Q: Which two proteins are we talking about?

A: The target is a DUF1311 domain-containing protein from Pseudomonadota, and the binder is a nanobody, a single antibody domain. Both are numbered sequentially along the chains shown here.

Target sequence: MRHGFLCAVATLPWLVSPAAAQSIPRYEVTAYCQQVADVSGGSSMIYNGCMKMEQEAYDTLKTSWPGIPSRMRTYCDDVGKVSGGSYSILKGCLDMESDAAANKQEFKY

Starting nanobody: QVQLVESGGGLVQVGGSLRLSCVVSGSIFGFYSVGWYRQAPGKRREMVADIFPNGATLYAGSVKGRFTISRDNAKKTSYLQMNNVKPEDTGVYYCRLWNWDTYWGQGTQVTVSS

Predicted complex (target, then binder):
């Protein structure tokens, strides 16, 4: 009786498809930069500098995001989320993954 | 100009402890993540731990519960406290400062002896 039931659950892919997840993730940037400022003594200059870096990273990534391989997007989104939601960290992760992909290690006997 | 200098490496017995330091020159420290990486002979450089500008941390599974990463923004320094070390922790440990750009230190050797 249970073998036929899994087919009905397959309708979920159209709602949560990888294509729908191709939008750049939405991070709470103001909360992140407030935390960065708080760790550094609560400075408004640190907060503003953080916000500028986040805006620049977001603007860069929003145009390039659809072209980034899905595996990289998922991996680096996880890293960005662990950091508290930073586009600068997301961009740094993606840049490193791109460099690694372009310089694949070869095995030699 | 950004320079990273690791220190605190050396010989440590299995089960022992060691504290690595990474001192960073430059005003950008507070905006950047600090990562510790290691490379054993014949192996690829691998992530050990990261600490982000807001203080959040990430650890490799192999060191979680044994190593602790921290940062002192006033001293522009990151620390890696290595407890209960194992032979597989042997390698050159590199400090990485990263966000927009990436900077690497020269590395410090850690050797775990039985």
């Amino acid at each position: 009786m249970r073998h036929g039931f899994l087919c009905a659950v397959a309708t979920l892919p159209w709602l949560v498809s990888p294509a729908a997840a191709q939008s750049i993730p939405r991070y709470e940037v103001t909360a992140y930069c407030q935390q960065v400022a708080d760790v550094s003594g609560g400075s408004s200059m640190i907060y503003n500098g953080c916000m500028k870096m986040e805006q620049e990273a977001y603007d860069t990534l929003k145009t390039s995001w659809p072209g980034i391989p899905s595996r990289m997007r998922t991996y680096c989104d996880d890293v960005g989320k662990v950091s508290g939601g930073s586009y600068s960290i997301l961009k740094g992760c993606l840049d490193m993954e791109s460099d690694a992909a372009a310089n694949k290690q070869e095995f030699k006997y | 100009q950004v320079q990273l200098v690791e220190s605190g490496g050396g010989l440590v017995q299995v089960g022992g402890s060691l504290r690595l330091s990474c001192v960073v020159s430059g005003s950008i420290f507070g905006f950047y993540s600090v990562g510790w990486y290691r490379q054993a002979p014949g192996k690829r450089r691998e992530m050990v731990a990261d600490i982000f500008p807001n203080g959040a941390t990430l650890y490799a599974g192999s060191v979680k519960g044994r190593f602790t990463i921290s940062r002192d923004n006033a001293k522009k320094t990151s620390y890696l406290q290595m407890n209960n070390v194992k032979p597989e922790d042997t390698g050159v440990y590199y400090c990485r400062l990263w966000n927009w750009d990436t900077y690497w230190g020269q590395g410090t050797q850690v050797t775990v002896s039985s």

Q: Where does the nanobody sit on the target?

A: On a mostly helical surface. One part runs from the target's Y32 to A57, another from its V79 to M96, and a loop at N103 to Q105 lies at the edge. Much of it is nonpolar, with charged residues such as the target's E56, K91 and D95 among the rest. In the starting design, the binder's F31 in CDR1 covers the target's I46, G49, C50 and M53. F52 in CDR2 lies against the target's V82, S83 and I89, while CDR3 brings in W98, N99 and W100. Nothing here is measured in a lab: the structures are modelled, and each effect is judged by how a structure prediction model scores the interface.

Q: Take S33A+W100S, one substitution in CDR1 and one in CDR3. Pick the right word for this variant's binding: stronger or weaker?

A: Stronger, and by a large predicted margin. The binder's W100 lies against the target's E56, A57 and K91. S100 gives up that contact, but its backbone hydrogen-bonds to the backbone of the target's S88. Residue 33 only grazes the target's I89 before and after. Perhaps a small residue suits this partly charged spot better than a bulky aromatic one, though the two substitutions are not separated. Both are carried forward.

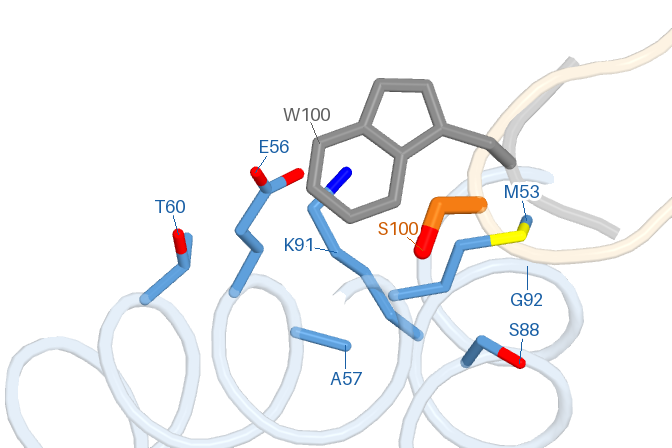
Close-up of W100S, with the old side chain gray, the new one orange and the target's residues, including E56, A57, S88 and K91, blue. Here and below, any dashes link polar atoms that lie close in one sampled model; the discussion ignores those that don't recur across predictions.

Q: Next is G30F, in CDR1. Assuming this variant were built, would it beat the best design so far at binding the target?

A: Probably not; the prediction has them even. The binder's G30 only brushes the target's V36, whereas F30 lies against the target's I46. The added nonpolar contact seems to bring little overall. G30 stays.

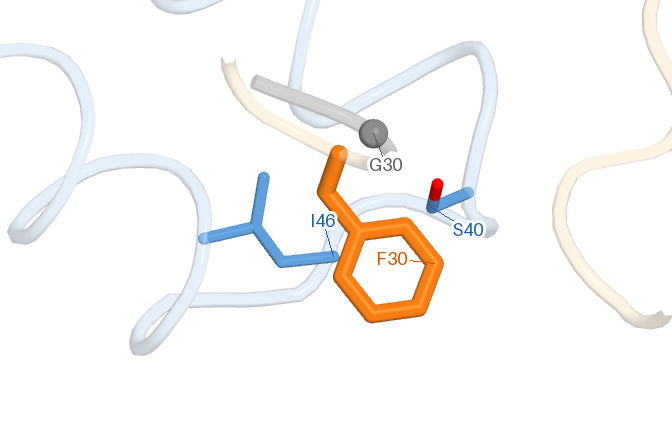
Close-up of G30F beside the target's S40 and I46.

Q: R96I is in CDR3. Does it improve binding to the target?

A: No, it's predicted to be roughly neutral. The binder's R96 packs against the target's M96, and I96 merely grazes it. The binder's W98 picks up that methionine, while its Y37 and W104 let go of it. Since methionine is uncharged, arginine's positive charge may matter little here. R96 is kept.

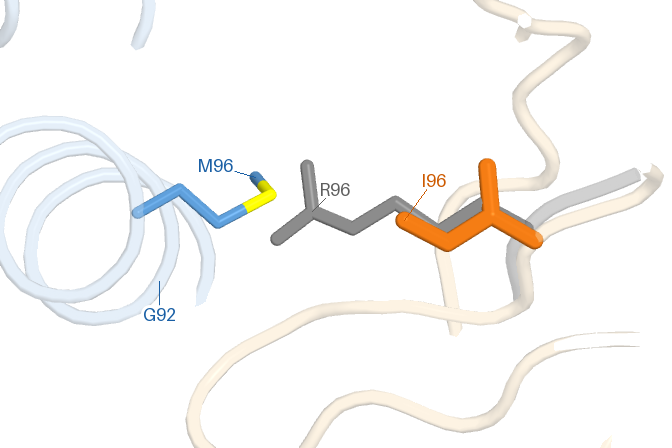
Close-up of R96I beside the target's G92 and M96.

Q: Consider N54D+T57L, both in CDR2. Is this pair tolerated without loss of affinity?

A: No, the model expects affinity to be lost. The binder's N54 hydrogen-bonds to the target's Q35 and to the backbone of its S83. D54 makes neither bond, though it rests against the target's Y32, Q35 and S83. Residue 57 just touches the target's V82 in both versions. One plausible cause is that the new negative charge meets no positive partner, but the pair is not separated. Neither substitution is kept.

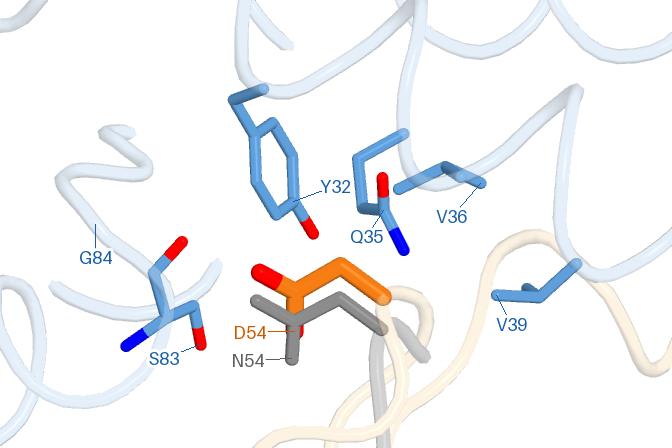
Close-up of N54D among target residues including Y32, Q35, V36 and S83.

Q: S100D changes the CDR3 serine that is now in the best design so far. Claim: this variant is a better binder. Agree or disagree?

A: Disagree; it is predicted to bind worse. D100 keeps the backbone-to-backbone hydrogen bond with the target's S88 and even packs against the target's K91, an oppositely charged residue. The contacts therefore don't account for the drop. The target's acidic E56, which W100 touched in the starting design, may make a negative charge unwelcome here. S100 remains.

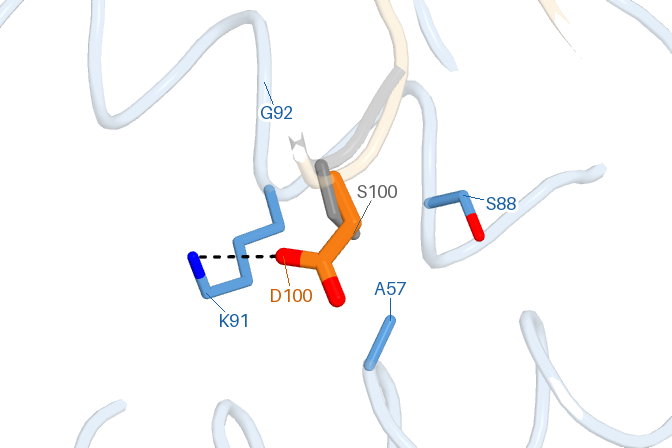
Close-up of S100D beside the target's A57, S88, K91 and G92.

Q: A33D is in CDR1. How does this variant compare with the best design so far in its affinity for the target?

A: It falls far short in the prediction. The binder's A33 sits lightly beside the target's I89, and with D33 the model no longer places the side chain with confidence. A likely reason is that a charged group is poorly suited to a spot next to a nonpolar isoleucine. A33 stays.

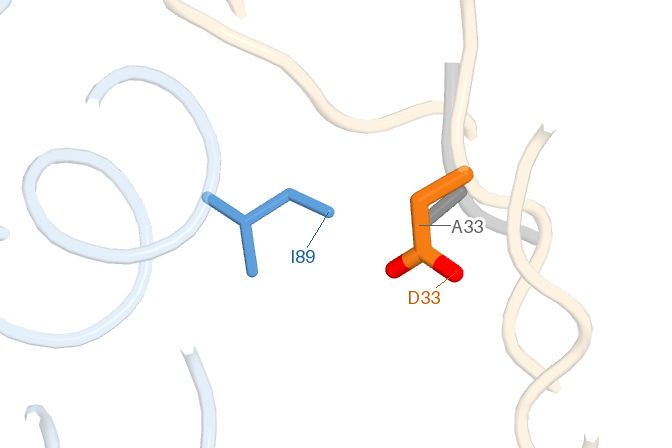
Close-up of A33D beside the target's I89.

Q: L58I+S100N joins a CDR2 substitution to one in CDR3. Pick the right word for its binding: stronger or weaker?

A: Weaker, by prediction. The binder's L58 only skims the target's V79 and V82, and I58 packs more firmly on both. At the other site, N100 loses the backbone hydrogen bond to the target's S88 and has only slight contacts around it. That lost bond may explain the result, but the variant can't show which substitution is responsible. Both are dropped.

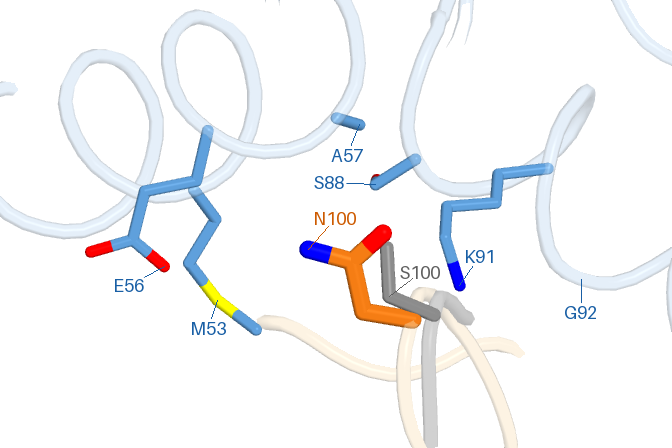
Close-up of S100N among target residues including M53, E56, S88 and K91.

Q: L58M tries another side chain at that CDR2 position, this time alone. Would this variant, if built, beat the best design so far?

A: Probably not; they'd be about even by prediction. M58 packs on the target's V79 and V82, which L58 touches only lightly. Both side chains are nonpolar, which may be why the exchange costs nothing, yet the closer packing brings no clear gain. L58 is kept.

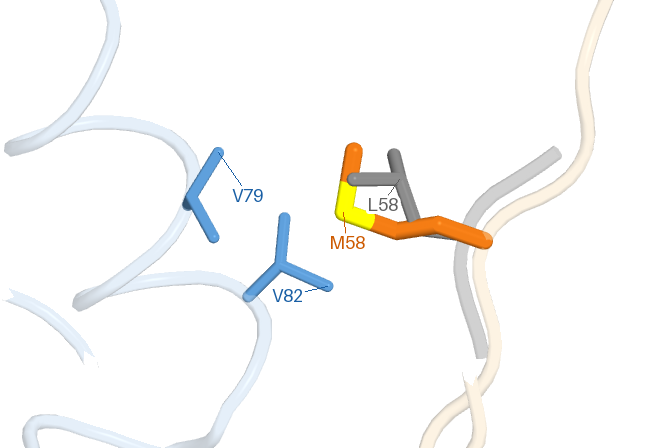
Close-up of L58M beside the target's V79 and V82.

Q: Back at position 54 in CDR2, there is N54P. Does it improve binding to the target?

A: Yes, the prediction is plainly better. P54 gives up the asparagine's hydrogen bonds to the target's Q35 and to the backbone of its S83. In return it packs on the target's Y32, Q35 and V36. An uncharged, largely nonpolar side chain probably suits the target's tyrosine and valine here. N54P joins S33A and W100S in the best design so far.

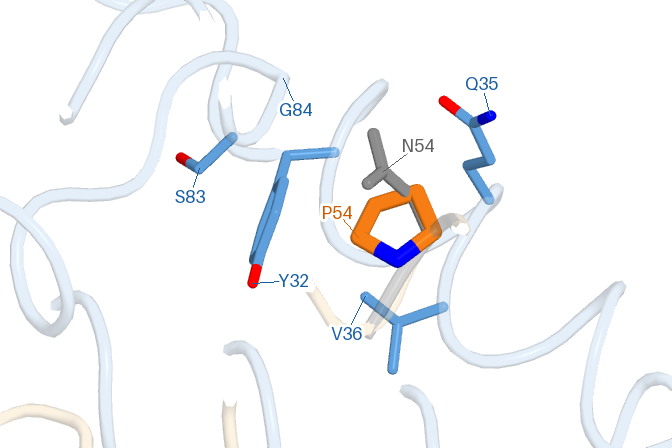
Close-up of N54P among target residues including Y32, Q35, V36 and S83.

Q: F52S replaces a CDR2 aromatic. Is it tolerated without loss of affinity?

A: No, a large loss of affinity is predicted. The binder's F52 packs on the target's V79, S83 and I89. S52 keeps only S83, adding a hydrogen bond to its backbone. Elsewhere the binder's P54, L58 and W104 each lose a contact, while R44 gains the target's Q105. A small polar residue probably cannot replace the phenylalanine's nonpolar surface. F52 stays.

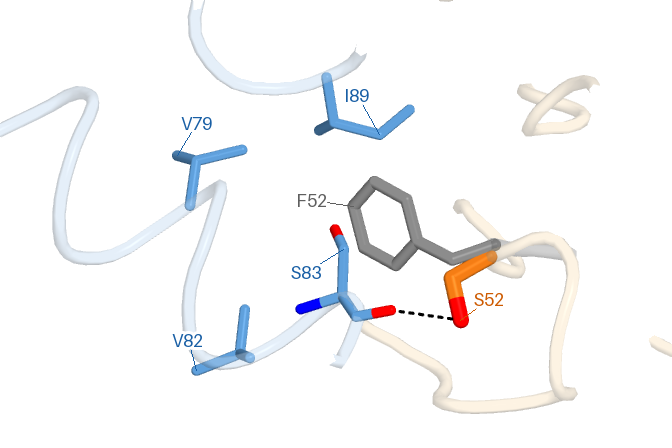
Close-up of F52S beside the target's V79, V82, S83 and I89.

Q: G30S+S100A pairs a CDR1 substitution with a CDR3 one. Claim: this variant is a better binder than the best design so far. Agree or disagree?

A: Disagree; the two are predicted to be about equal. S30 hydrogen-bonds to the target's S40. A100 keeps the backbone hydrogen bond with the target's S88 and packs on its K91, and the binder's R44 gains the target's Q105. The added contacts bring no visible benefit, and the pair can't show whether one change offsets the other. Neither is carried forward.

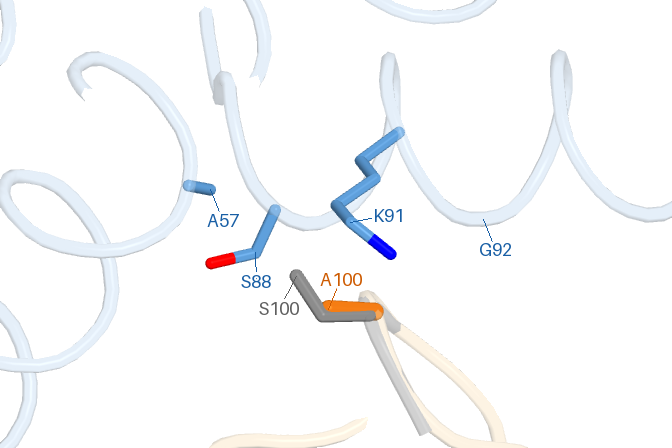
Close-up of S100A beside the target's A57, S88, K91 and G92.

Q: A56R puts a long, charged side chain in CDR2. How does its affinity for the target compare with that of the best design so far?

A: It matches closely in the prediction. The binder's A56 barely meets the target's V82. R56 hydrogen-bonds to that valine's backbone and packs on the target's S83 and G84, while the binder's L58 loses its hold on the target's V79. The gains and the loss may simply balance. A56 is retained.

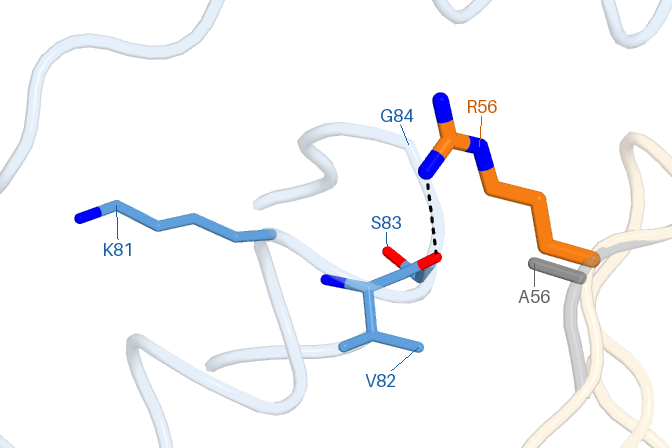
Close-up of A56R beside the target's K81, V82, S83 and G84.

Q: N99D swaps a CDR3 amide for an acid of similar size. Stronger or weaker binding?

A: Weaker, and by a large predicted margin. The binder's N99 packs on the target's S88. D99 does too, while also reaching the target's M53 and forming a backbone-to-backbone hydrogen bond with its G92. Contacts alone would not suggest such a fall. Perhaps the cost is a negative charge with no positive partner among the residues it touches. N99 stays.

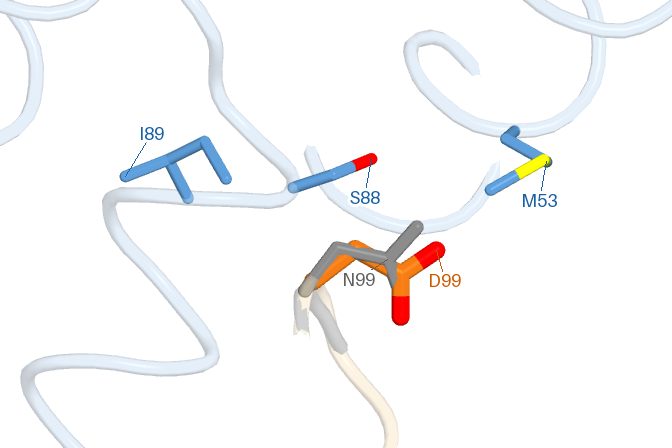
Close-up of N99D beside the target's M53, S88 and I89.

Q: F31L+P54M changes CDR1 and CDR2 together. If built, would this variant beat the best design so far?

A: Probably not; they are predicted to be even. L31 packs on the same target residues as F31: I46, G49, C50 and M53. M54 keeps the target's Y32 and Q35 but loses its V36. The binder's R44 gains packing on the target's N103 and a hydrogen bond to its backbone. Gains and losses may cancel, but the pair leaves each part's effect open. Both are set aside.

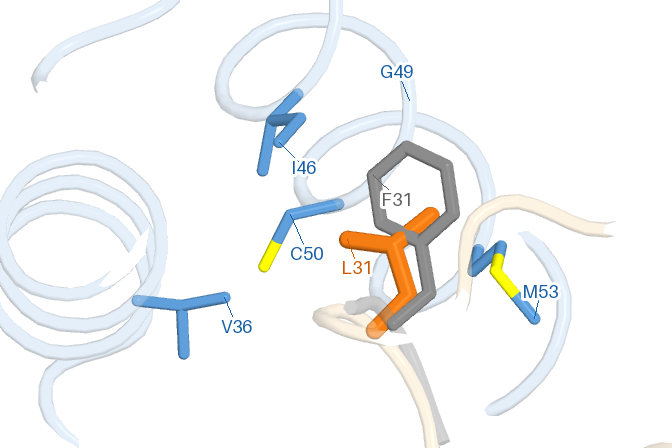
Close-up of F31L, from the variant that also carries P54M, among target residues including I46, G49, C50 and M53.

Q: Now F31L alone, with P54 left in place. Does it improve binding to the target?

A: Yes, it is predicted to be plainly better. L31 again covers the target's I46, G49, C50 and M53, and the binder's L58 loses its contact with the target's V79, so the contact list doesn't explain the gain. Leucine's smaller, nonpolar side chain may simply suit this nonpolar patch better than an aromatic ring. Set beside the paired variant, this suggests P54M offsets the benefit. F31L is carried forward.

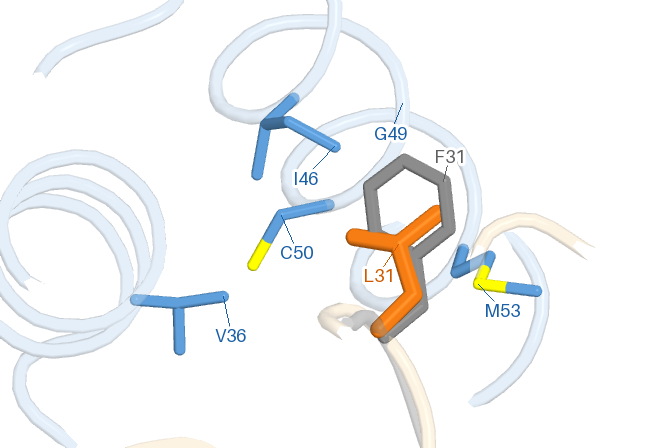
Close-up of F31L as a single substitution, among target residues including I46, G49, C50 and M53.

Q: F52H keeps a ring at CDR2 position 52 but makes it more polar. Is it tolerated without loss of affinity?

A: No, affinity is predicted to drop sharply. F52 packs on the target's V79, V82, S83 and I89. H52 keeps the two valines and hydrogen-bonds to S83, but loses I89. New contacts from the binder's P54 and A56 don't make up for it. The likely problem is a polar ring on a largely nonpolar surface. F52 stays.

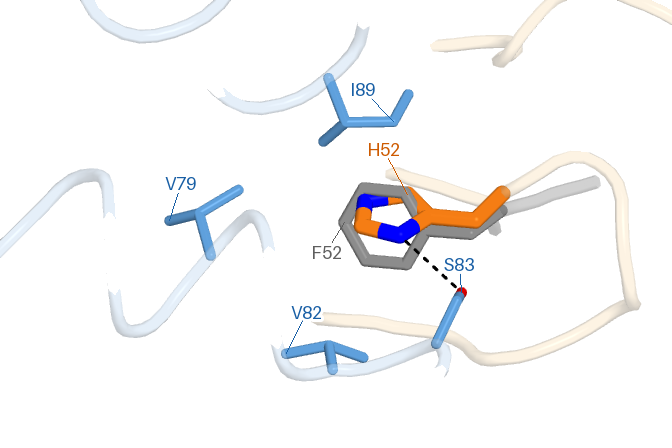
Close-up of F52H beside the target's V79, V82, S83 and I89.

Q: W98M+S100D makes two CDR3 substitutions. Claim: this variant is a better binder than the best design so far. Agree or disagree?

A: Disagree; it is predicted to bind worse. The binder's W98 packs on the target's I89 and G92, but M98 only brushes G92. D100 has no steady contact with the target, and the binder's D101 comes near the target's D95, which has the same charge. A33 gains the target's I89, and N99 gains a hydrogen bond to its S88. S100D was also unfavorable alone in an earlier background, so the part played by W98M is unresolved. Neither is kept.

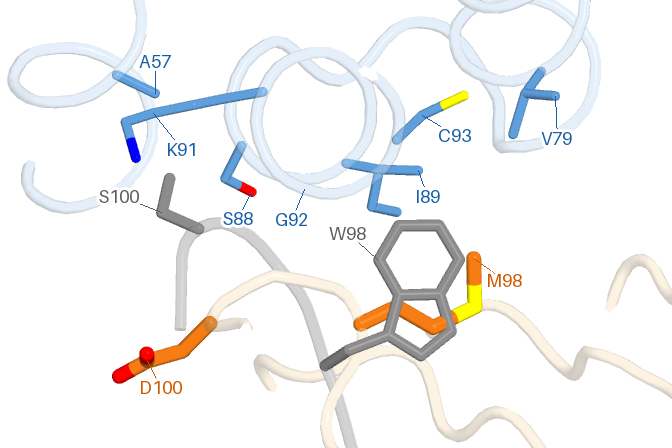
Close-up of W98M+S100D among target residues including S88, I89, K91 and G92.

Q: Which design is the best overall?

A: The one carrying F31L, S33A, N54P and W100S, predicted to be far better than the start.

Final nanobody: QVQLVESGGGLVQVGGSLRLSCVVSGSIFGLYAVGWYRQAPGKRREMVADIFPPGATLYAGSVKGRFTISRDNAKKTSYLQMNNVKPEDTGVYYCRLWNSDTYWGQGTQVTVSS

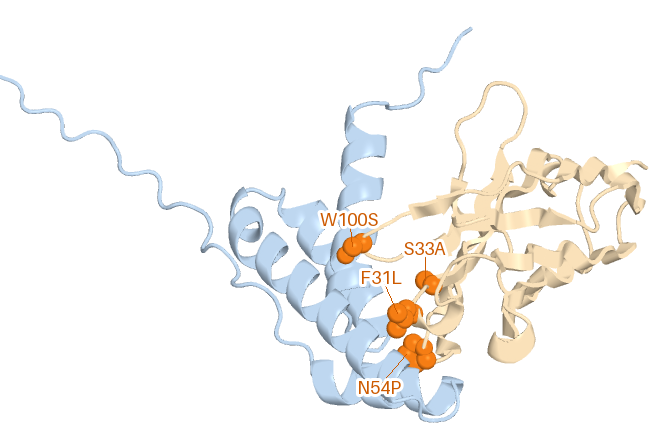
The whole final complex, with the target pale blue, the binder pale orange and the side chains that differ from the start shown as orange spheres.

Q: So what does this target want from a binder?

A: The predictions favor nonpolar side chains over its nonpolar patches. At position 52, phenylalanine is the clearest need, since both serine and histidine cost a great deal. At 31, leucine is preferred to phenylalanine over the target's I46, G49, C50 and M53. At 54, proline beats asparagine, and methionine appears less suitable than proline.

In CDR3, small residues look best at 100: serine is favored, and alanine holds level when paired with G30S. Asparagine at 99 should stay, as aspartate there is very costly. Tryptophan at 98 seems worth keeping, though its replacement was never tested alone. Position 33 wants a small, uncharged residue, but the separate value of alanine over serine is unknown.

Positions 30, 56, 58 and 96 look more forgiving, as G30F, A56R, L58M and R96I each come out about even. The main thing to avoid is added negative charge: aspartate is unfavorable alone at 33, 99 and 100, and the pair containing N54D also does worse. Extra contacts are no guarantee either, because N99D gains some and is still predicted to lose badly.